The target is a DUF7344 domain-containing protein from Halobacteriales.

Target sequence: MSVTEGYKPAEVHALLGNQRRFLVVEYLSMFDSGVDVEVRHVARVIRAVETGTPPHRIGADEYESAYNGLIQRHLPRLASAGLVEYDEQRKEIRVTDRLNQYAMVCAFTKSVSLGEPDE

Starting minibinder: SNERFVLIVKTALADESKEEKKAAVRSLIAIAKRRFKKIGFPKGLSDEAQKGLNEHVQALEDLIKEIEQ

The predicted pose of the binder on its target:
């Protein structure tokens, strides 16, 4: 195994195994790299997808729960992996080339390794 | 999967007009094509990557047809 390898596909799949974190990557892949997206907007859309409701109907409590999970757990984890650049002061997410590349690769890999164990 | 991506797109655009939805989806198609071109530069896309792009674009084109209805 090469010591110079920057990441491993299995580690990327573990990173994206969390349903909400995966939704964040999928949604952010809609933007060009270098675009800044507000965390509050991402939180609202993610919660809207989870509940099947339009984004503007997401209530304050639902928004706050999703928002707190993003800033406390998911965005730091994605930033550590180099998938986003997270500005904690501005509460903004910068989409990276790495995120866009991974979103496309993960789409192919997920279809190949949807992974029910053989019995 | 493309079905999951389409669901996210539909949800994110739920409050937009029919014409705004179609314009947004066309923009997503253009973005996808641009990104795959970057991934393939300079060696070109693999057959698997080209197939993936074609399927992704088709799912988005099907969404445009659905919106038109």
């Amino acid at each position: 195994m090469s010591v110079t390898e920057g990441y491993k596909p299995a580690e990327v799949h573990a990173l994206l195994g969390n349903q909400r974190r995966f939704l964040v990557v999928e949604y952010l892949s809609m933007f060009d790299s270098g675009v800044d997206v507000e965390v509050r907007h991402v939180a609202r859309v993610i919660r809207a997808v989870e509940t099947g409701t339009p984004p503007h109907r997401i209530g304050a409590d639902e928004y706050e729960s999703a928002y707190n999970g993003l800033i406390q757990r998911h965005l730091p984890r994605l930033a550590s992996a180099g998938l986003v650049e997270y500005d904690e002061q501005r509460k903004e997410i910068r989409v990276t080339d790495r995120l866009n590349q991974y979103a496309m690769v993960c789409a192919f890999t997920k279809s190949v390794s949807l992974g029910e164990p053989d019995e | 999967s493309n079905e999951r991506f389409v669901l996210i797109v539909k949800t994110a655009l739920a409050d937009e007009s029919k014409e705004e939805k179609k314009a947004a989806v066309r923009s997503l198609i253009a973005i996808a094509k641009r990104r795959f071109k970057k991934i393939g530069f300079p060696k070109g896309l693999s057959d698997e990557a080209q197939k993936g792009l074609n399927e992704h674009v088709q799912a988005l084109e099907d969404l445009i047809k659905e919106i038109e209805q």

Every structure and outcome here was computed, and none was measured in an experiment.

The first variant combined Lys43Glu and Glu48Met, and per the model it greatly enhanced recognition of the target. The starting design had no reliable docked structure, so there were no earlier contacts to compare. Both positions lay in the binder's third helix, where Met48 now rested against the target's Thr109 and Glu43 made no consistent contact. Methionine may have suited that spot better than a charged glutamate, but neither mutation was tested alone. This variant became the reference.

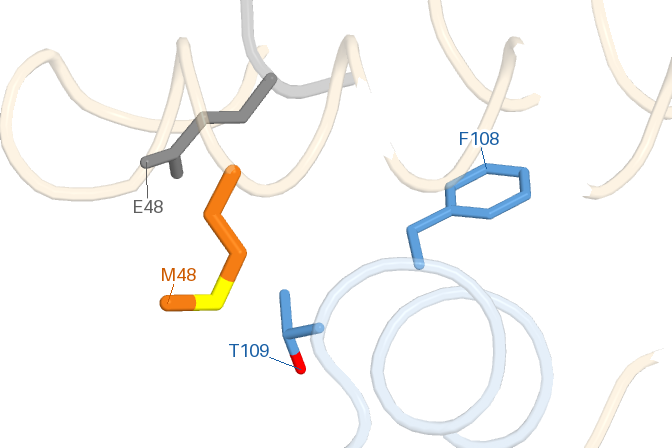
Glu48Met beside the target's Phe108 and Thr109, with the old side chain in gray, the new one in orange and target residues in blue. Throughout, dashed lines are the polar contacts of just the one model drawn; the text counts only contacts that most of the models share.

After Arg34Lys, in the second helix, the binder was predicted to hold the target about as tightly as the reference did. Arg34 had formed a salt bridge with the target's Asp32, while the shorter lysine found no lasting partner. That bridge apparently contributed little, and arginine stayed.

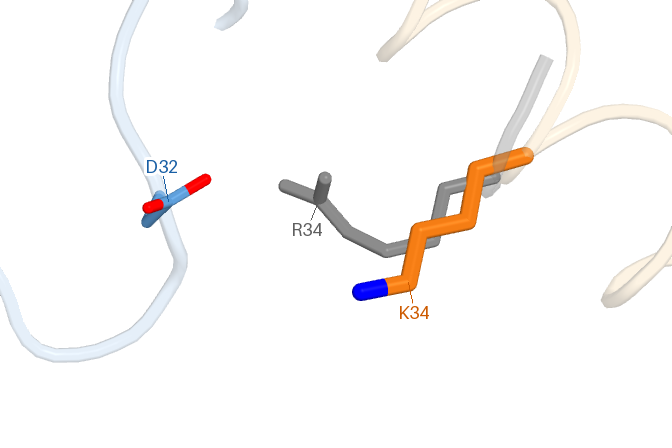
Arg34Lys near the target's Asp32.

Versus the reference, the Phe36Ala variant was predicted to be a far weaker binder. Phe36, also in the second helix, had leaned on the target's Phe108, whereas alanine only grazed Met104. The binder's Ile31 picked up a contact with the target's Asp32, but Phe41 lost the target's Val105 and Met48 lost Thr109. Removing the ring seemed to loosen a whole hydrophobic cluster, and the mutation was dropped.

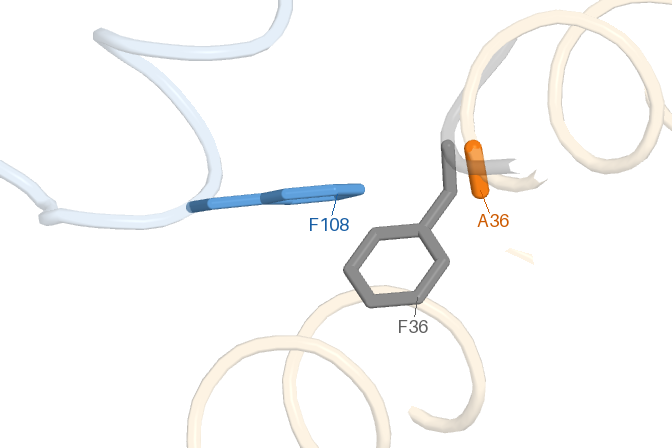
Phe36Ala near the target's Phe108.

With Ile39Phe, modelled recognition of the target improved. At the end of the second helix, isoleucine had touched the target's Val3 and Met104. Phenylalanine kept both and reached Asp97 and Gln101 as well, and the backbones of Phe39 and neighboring Gly40 formed hydrogen bonds with the backbone of Val3. The binder's Lys38 also gained a salt bridge to the target's Asp97, and Ala12 met the target's Val45. The larger ring plausibly filled this site better and helped settle the target's N-terminal segment against the binder. This variant became the reference.

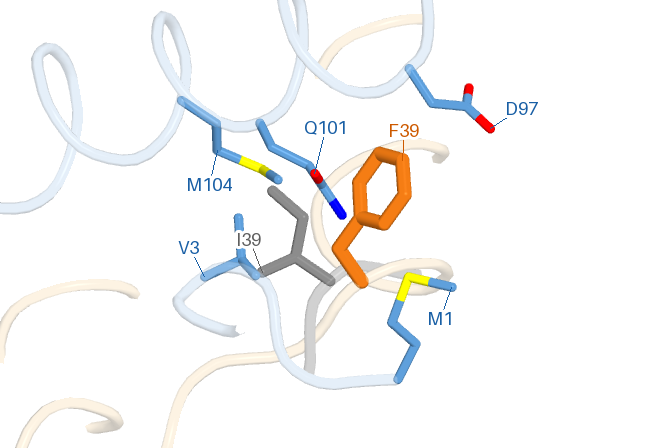
Ile39Phe among the target's Met1, Val3, Asp97, Gln101 and Met104.

When Phe41Leu was made, predicted binding was poorer. From the loop after the second helix, Phe41 had spanned the target's Val3, Met104, Val105, Phe108 and Thr109. Leucine retained only Met104. Although the binder's Phe39 gained the target's Asn100, Gly40 lost its hydrogen bond to Val3 and Arg35 no longer lay against Met104. Being hydrophobic was evidently not enough here, probably because the patch called for a broad, flat ring. Phe41 was kept.

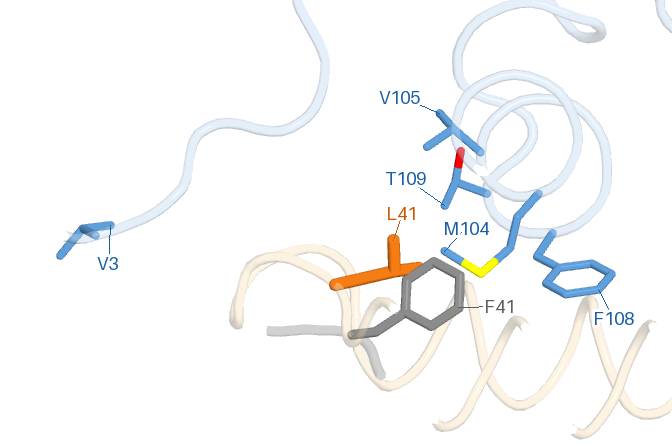
Phe41Leu facing the target's Val3, Met104, Val105, Phe108 and Thr109.

Introducing Ser1Gln left computed binding essentially unchanged. Both serine and glutamine merely brushed the target's Glu26, as might be expected of a polar residue at the free end of a chain. The reference stood.

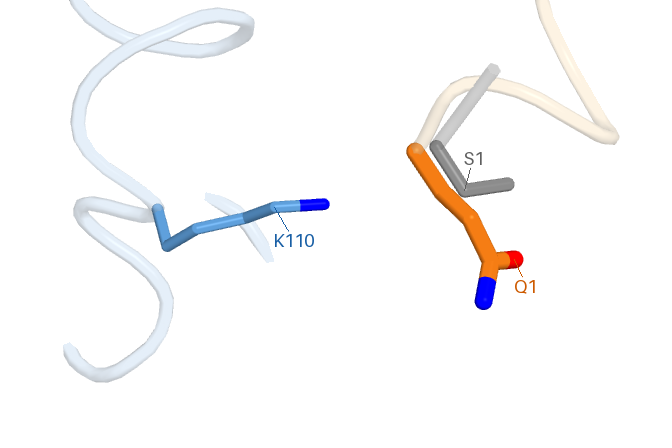
Ser1Gln with the target's Lys110.

Per the model, Ile31Lys enhanced recognition of the target. In the binder's second helix, isoleucine had placed a hydrocarbon side chain against the target's negatively charged Asp32. Lysine formed a salt bridge with it instead, while the binder's Arg34 gave up its own. In the first helix, Phe5 gained the target's Glu26 and Ala12 lost Val45. The likely benefit was a better chemical match beside the aspartate, and this variant became the reference.

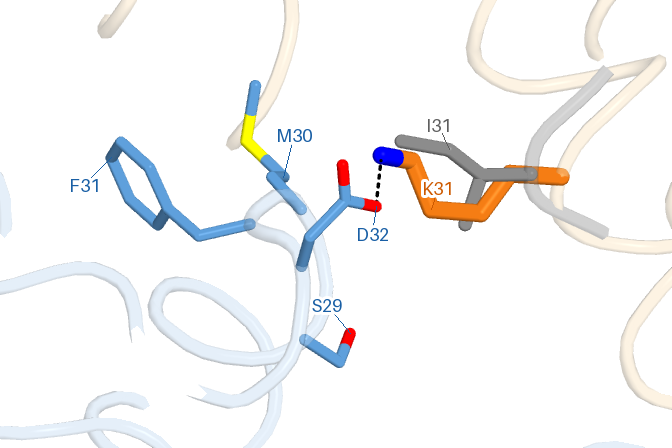
Ile31Lys beside the target's Ser29, Met30, Phe31 and Asp32.

After Asp15Glu, the binder's predicted grip was about as tight as before. This loop residue only skimmed the target's His56, and lengthening it while keeping the negative charge brought no firmer contact. Asp15 remained.

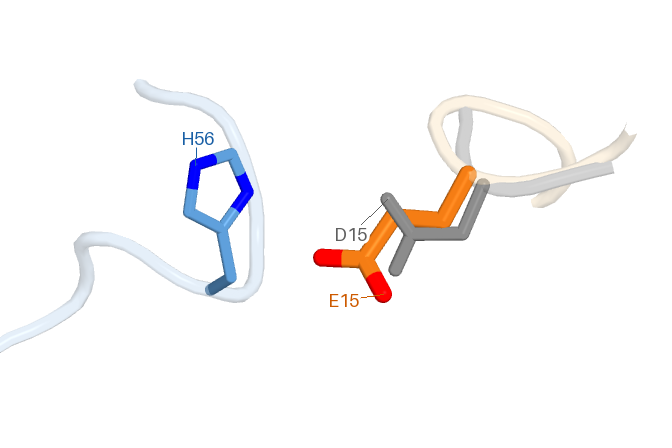
Asp15Glu near the target's His56.

The variant pairing Ile8Met with Ala12Tyr, both in the first helix, was predicted to be a much weaker binder than the reference. Met8 touched the same target residues as isoleucine had: Leu23, Glu26, Tyr27 and Val49. Tyr12 kept alanine's contacts with the target's Tyr27 and Met30 and added Phe31. Nearby, the binder's Phe5 lost the target's Glu26 and Thr11 traded Ala48 for Val45, while Arg34 regained its bridge to Asp32.

These contacts did not readily explain so large a drop. A bulky tyrosine may have crowded the helix, or flexible methionine may have fitted less snugly than branched isoleucine. Neither mutation was carried forward.

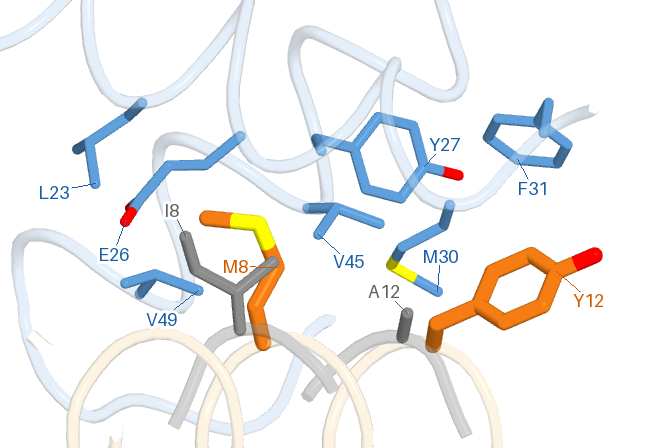
Ile8Met and Ala12Tyr against the target's Leu23, Glu26, Tyr27, Met30, Phe31, Val45 and Val49.

With Ala14Asp and Arg35Met together, modelled recognition continued much as before. In the loop after the first helix, Asp14 sat more closely against the target's Pro55 than alanine had. Arg35, in the second helix, had hydrogen-bonded to the target's Asn100 and to the backbone of Ser29 and Phe31, while lying against Asn100 and Met104. Methionine kept only the Met104 contact.

The binder's Lys31, however, left the target's Asp32 and took over those hydrogen bonds, which may have cushioned the loss. Phe5 also slipped off the target's Glu26, and Phe41 off Val105. With no net gain, the reference stayed.

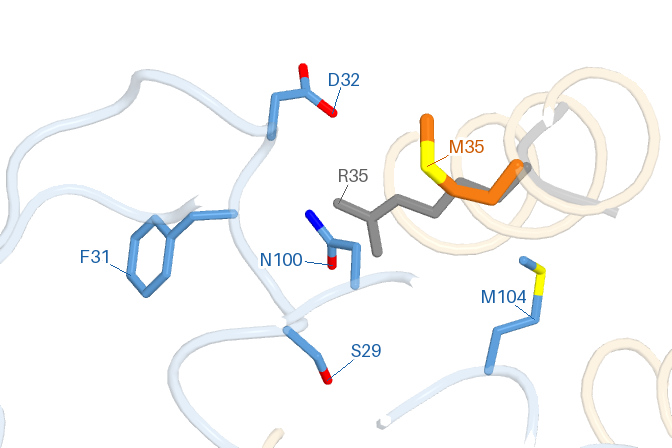
Arg35Met near the target's Ser29, Phe31, Asp32, Asn100 and Met104.

When Gln58Lys was made in the third helix, predicted binding was comparable. Neither side chain made a sustained contact with the target, so the added charge had no obvious partner. The binder's Phe5 lost the target's Glu26 at no apparent cost, and Gln58 was retained.

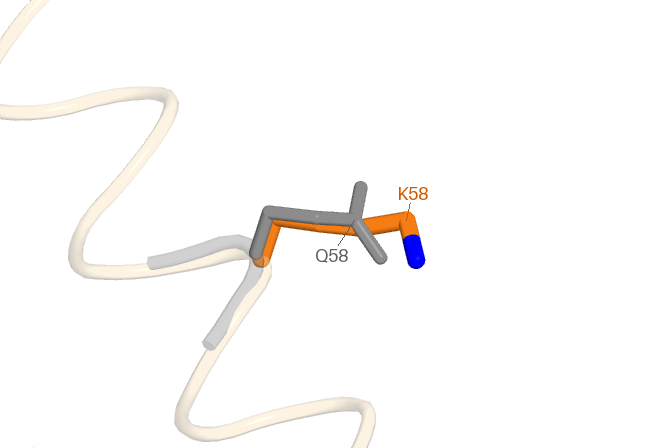
Gln58Lys, with no target residue close enough to be drawn.

Introducing Arg34Lys, this time into a reference carrying Phe39 and Lys31, left computed binding essentially unchanged. Arg34 now only grazed the target's Asp32, and lysine made no regular contact. With the binder's Lys31 already serving the aspartate, there was presumably little to lose. Arginine again stayed.

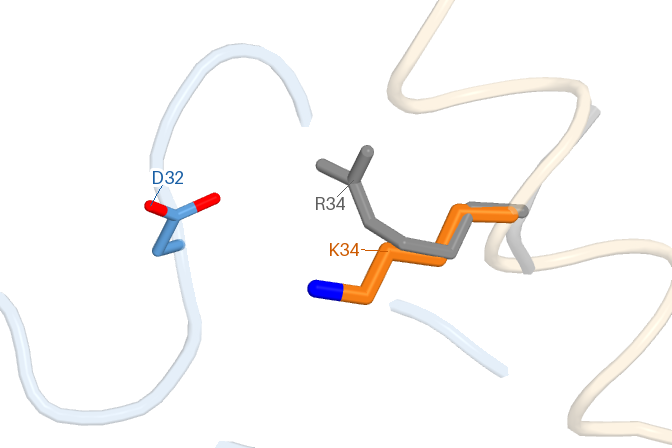
Arg34Lys with the target's Asp32.

Per the model, Leu45Ala probably left recognition intact. Leu45, in the third helix, had only a glancing contact with the target's Thr4, and alanine had no persistent one. Trimming a large hydrophobic residue seemed harmless when it was so little engaged with the target, but it brought no advantage and was not adopted.

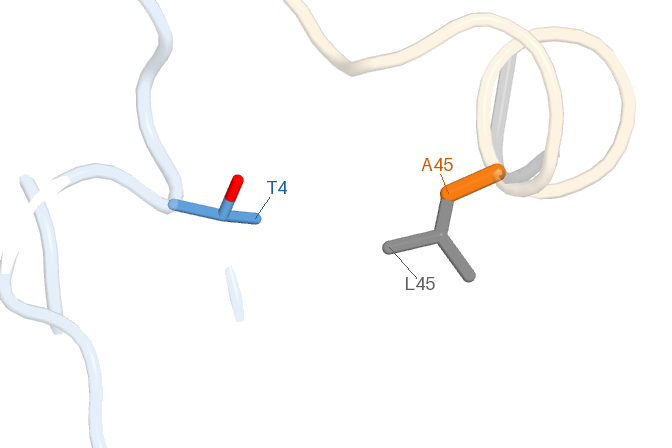
Leu45Ala near the target's Thr4.

After Phe5Leu and Val9Tyr, the binder was expected to hold on about as tightly as the reference. In the first helix, Leu5 kept phenylalanine's contact with the target's Glu26 but lost Met30, while Tyr9 lay against Met30 as valine had. The binder's Arg4 shifted its packing from the target's Phe22 to Glu26, and Asp15 gained a hydrogen bond to the target's His56. This side of the helix may have been tolerant, or the mutations may have offset each other. Neither was kept.

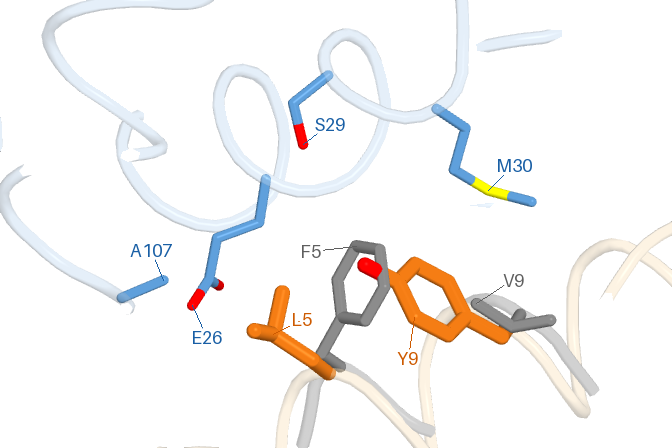
Phe5Leu and Val9Tyr near the target's Glu26, Ser29, Met30 and Ala107.

Versus the reference, the Leu28Met variant was predicted to be the weaker binder. Both leucine and methionine reached from the second helix to the target's Met30, but the binder's Val9 lost its own contact with that residue. The longer, unbranched side chain may have disturbed the fit around Met30, and leucine was retained.

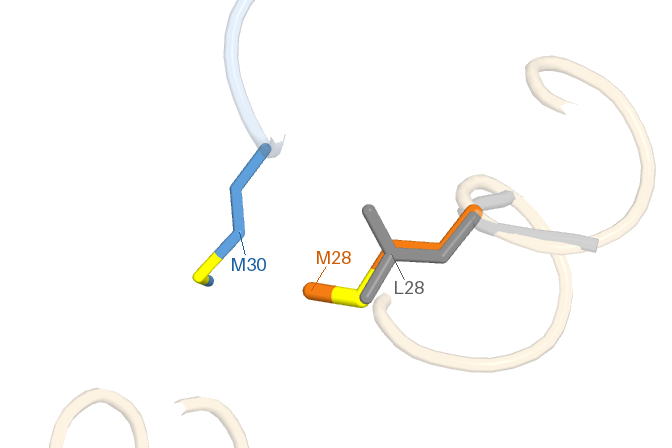
Leu28Met against the target's Met30.

With Thr11Glu and Phe39Arg, modelled recognition deteriorated sharply. In the first helix, Thr11 had nestled against the target's Ala48, Val49 and Pro55, and glutamate kept only Ala48. Arg39 preserved the packing and backbone hydrogen bond with the target's Val3 but lost phenylalanine's contacts with Met1 and Met104. Each mutation put a charge on a largely nonpolar surface, so either or both could have been responsible. The pair was discarded.

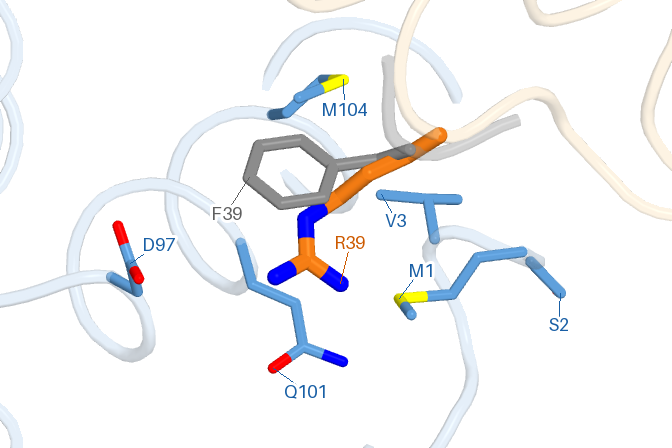
Phe39Arg near the target's Met1, Val3, Asp97, Gln101 and Met104.

The best design overall carried Ile31Lys, Ile39Phe, Lys43Glu and Glu48Met. It had a confidently modelled interface and was predicted to bind far better than the starting design.

Final minibinder: SNERFVLIVKTALADESKEEKKAAVRSLIAKAKRRFKKFGFPEGLSDMAQKGLNEHVQALEDLIKEIEQ

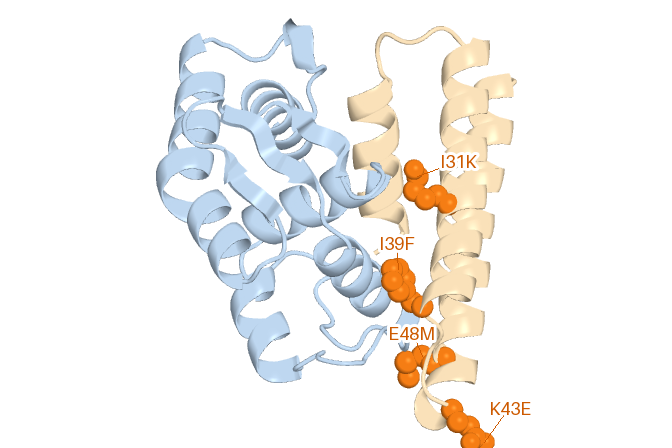
The final complex, with the target in pale blue, the binder in pale orange and the side chains that differ from the start as orange spheres.

For this target, the predictions favored aromatic cover of the surface formed by its Val3, Met104, Val105, Phe108 and Thr109. The binder's Phe36, Phe39 and Phe41 each outperformed the smaller hydrophobic residue it was compared with. Met48, Leu53 and His56 on the binder rounded out this patch, and the backbone at positions 39 and 40 paired with the target's Val3.

Against the target's Leu23, Tyr27, Met30, Ala48 and Val49, the predictions favored keeping the binder's compact Ile8, Thr11 and Ala12, although these were only changed in paired mutations. Leucine was preferred to methionine at binder position 28. Among the polar contacts, lysine at position 31 suited the target's Asp32, and Arg4 bridged to its Glu26. Arg35 supplied hydrogen bonds to the target's Ser29, Phe31 and Asn100, a job that Lys31 appeared able to inherit.

The changes tried at binder positions 1, 15, 34, 45 and 58 made little difference. The predictions argued against shrinking the phenylalanines at 36, 39 and 41, against combining methionine at 8 with a bulky residue at 12, and against placing charges together on the nonpolar sites facing 11 and 39.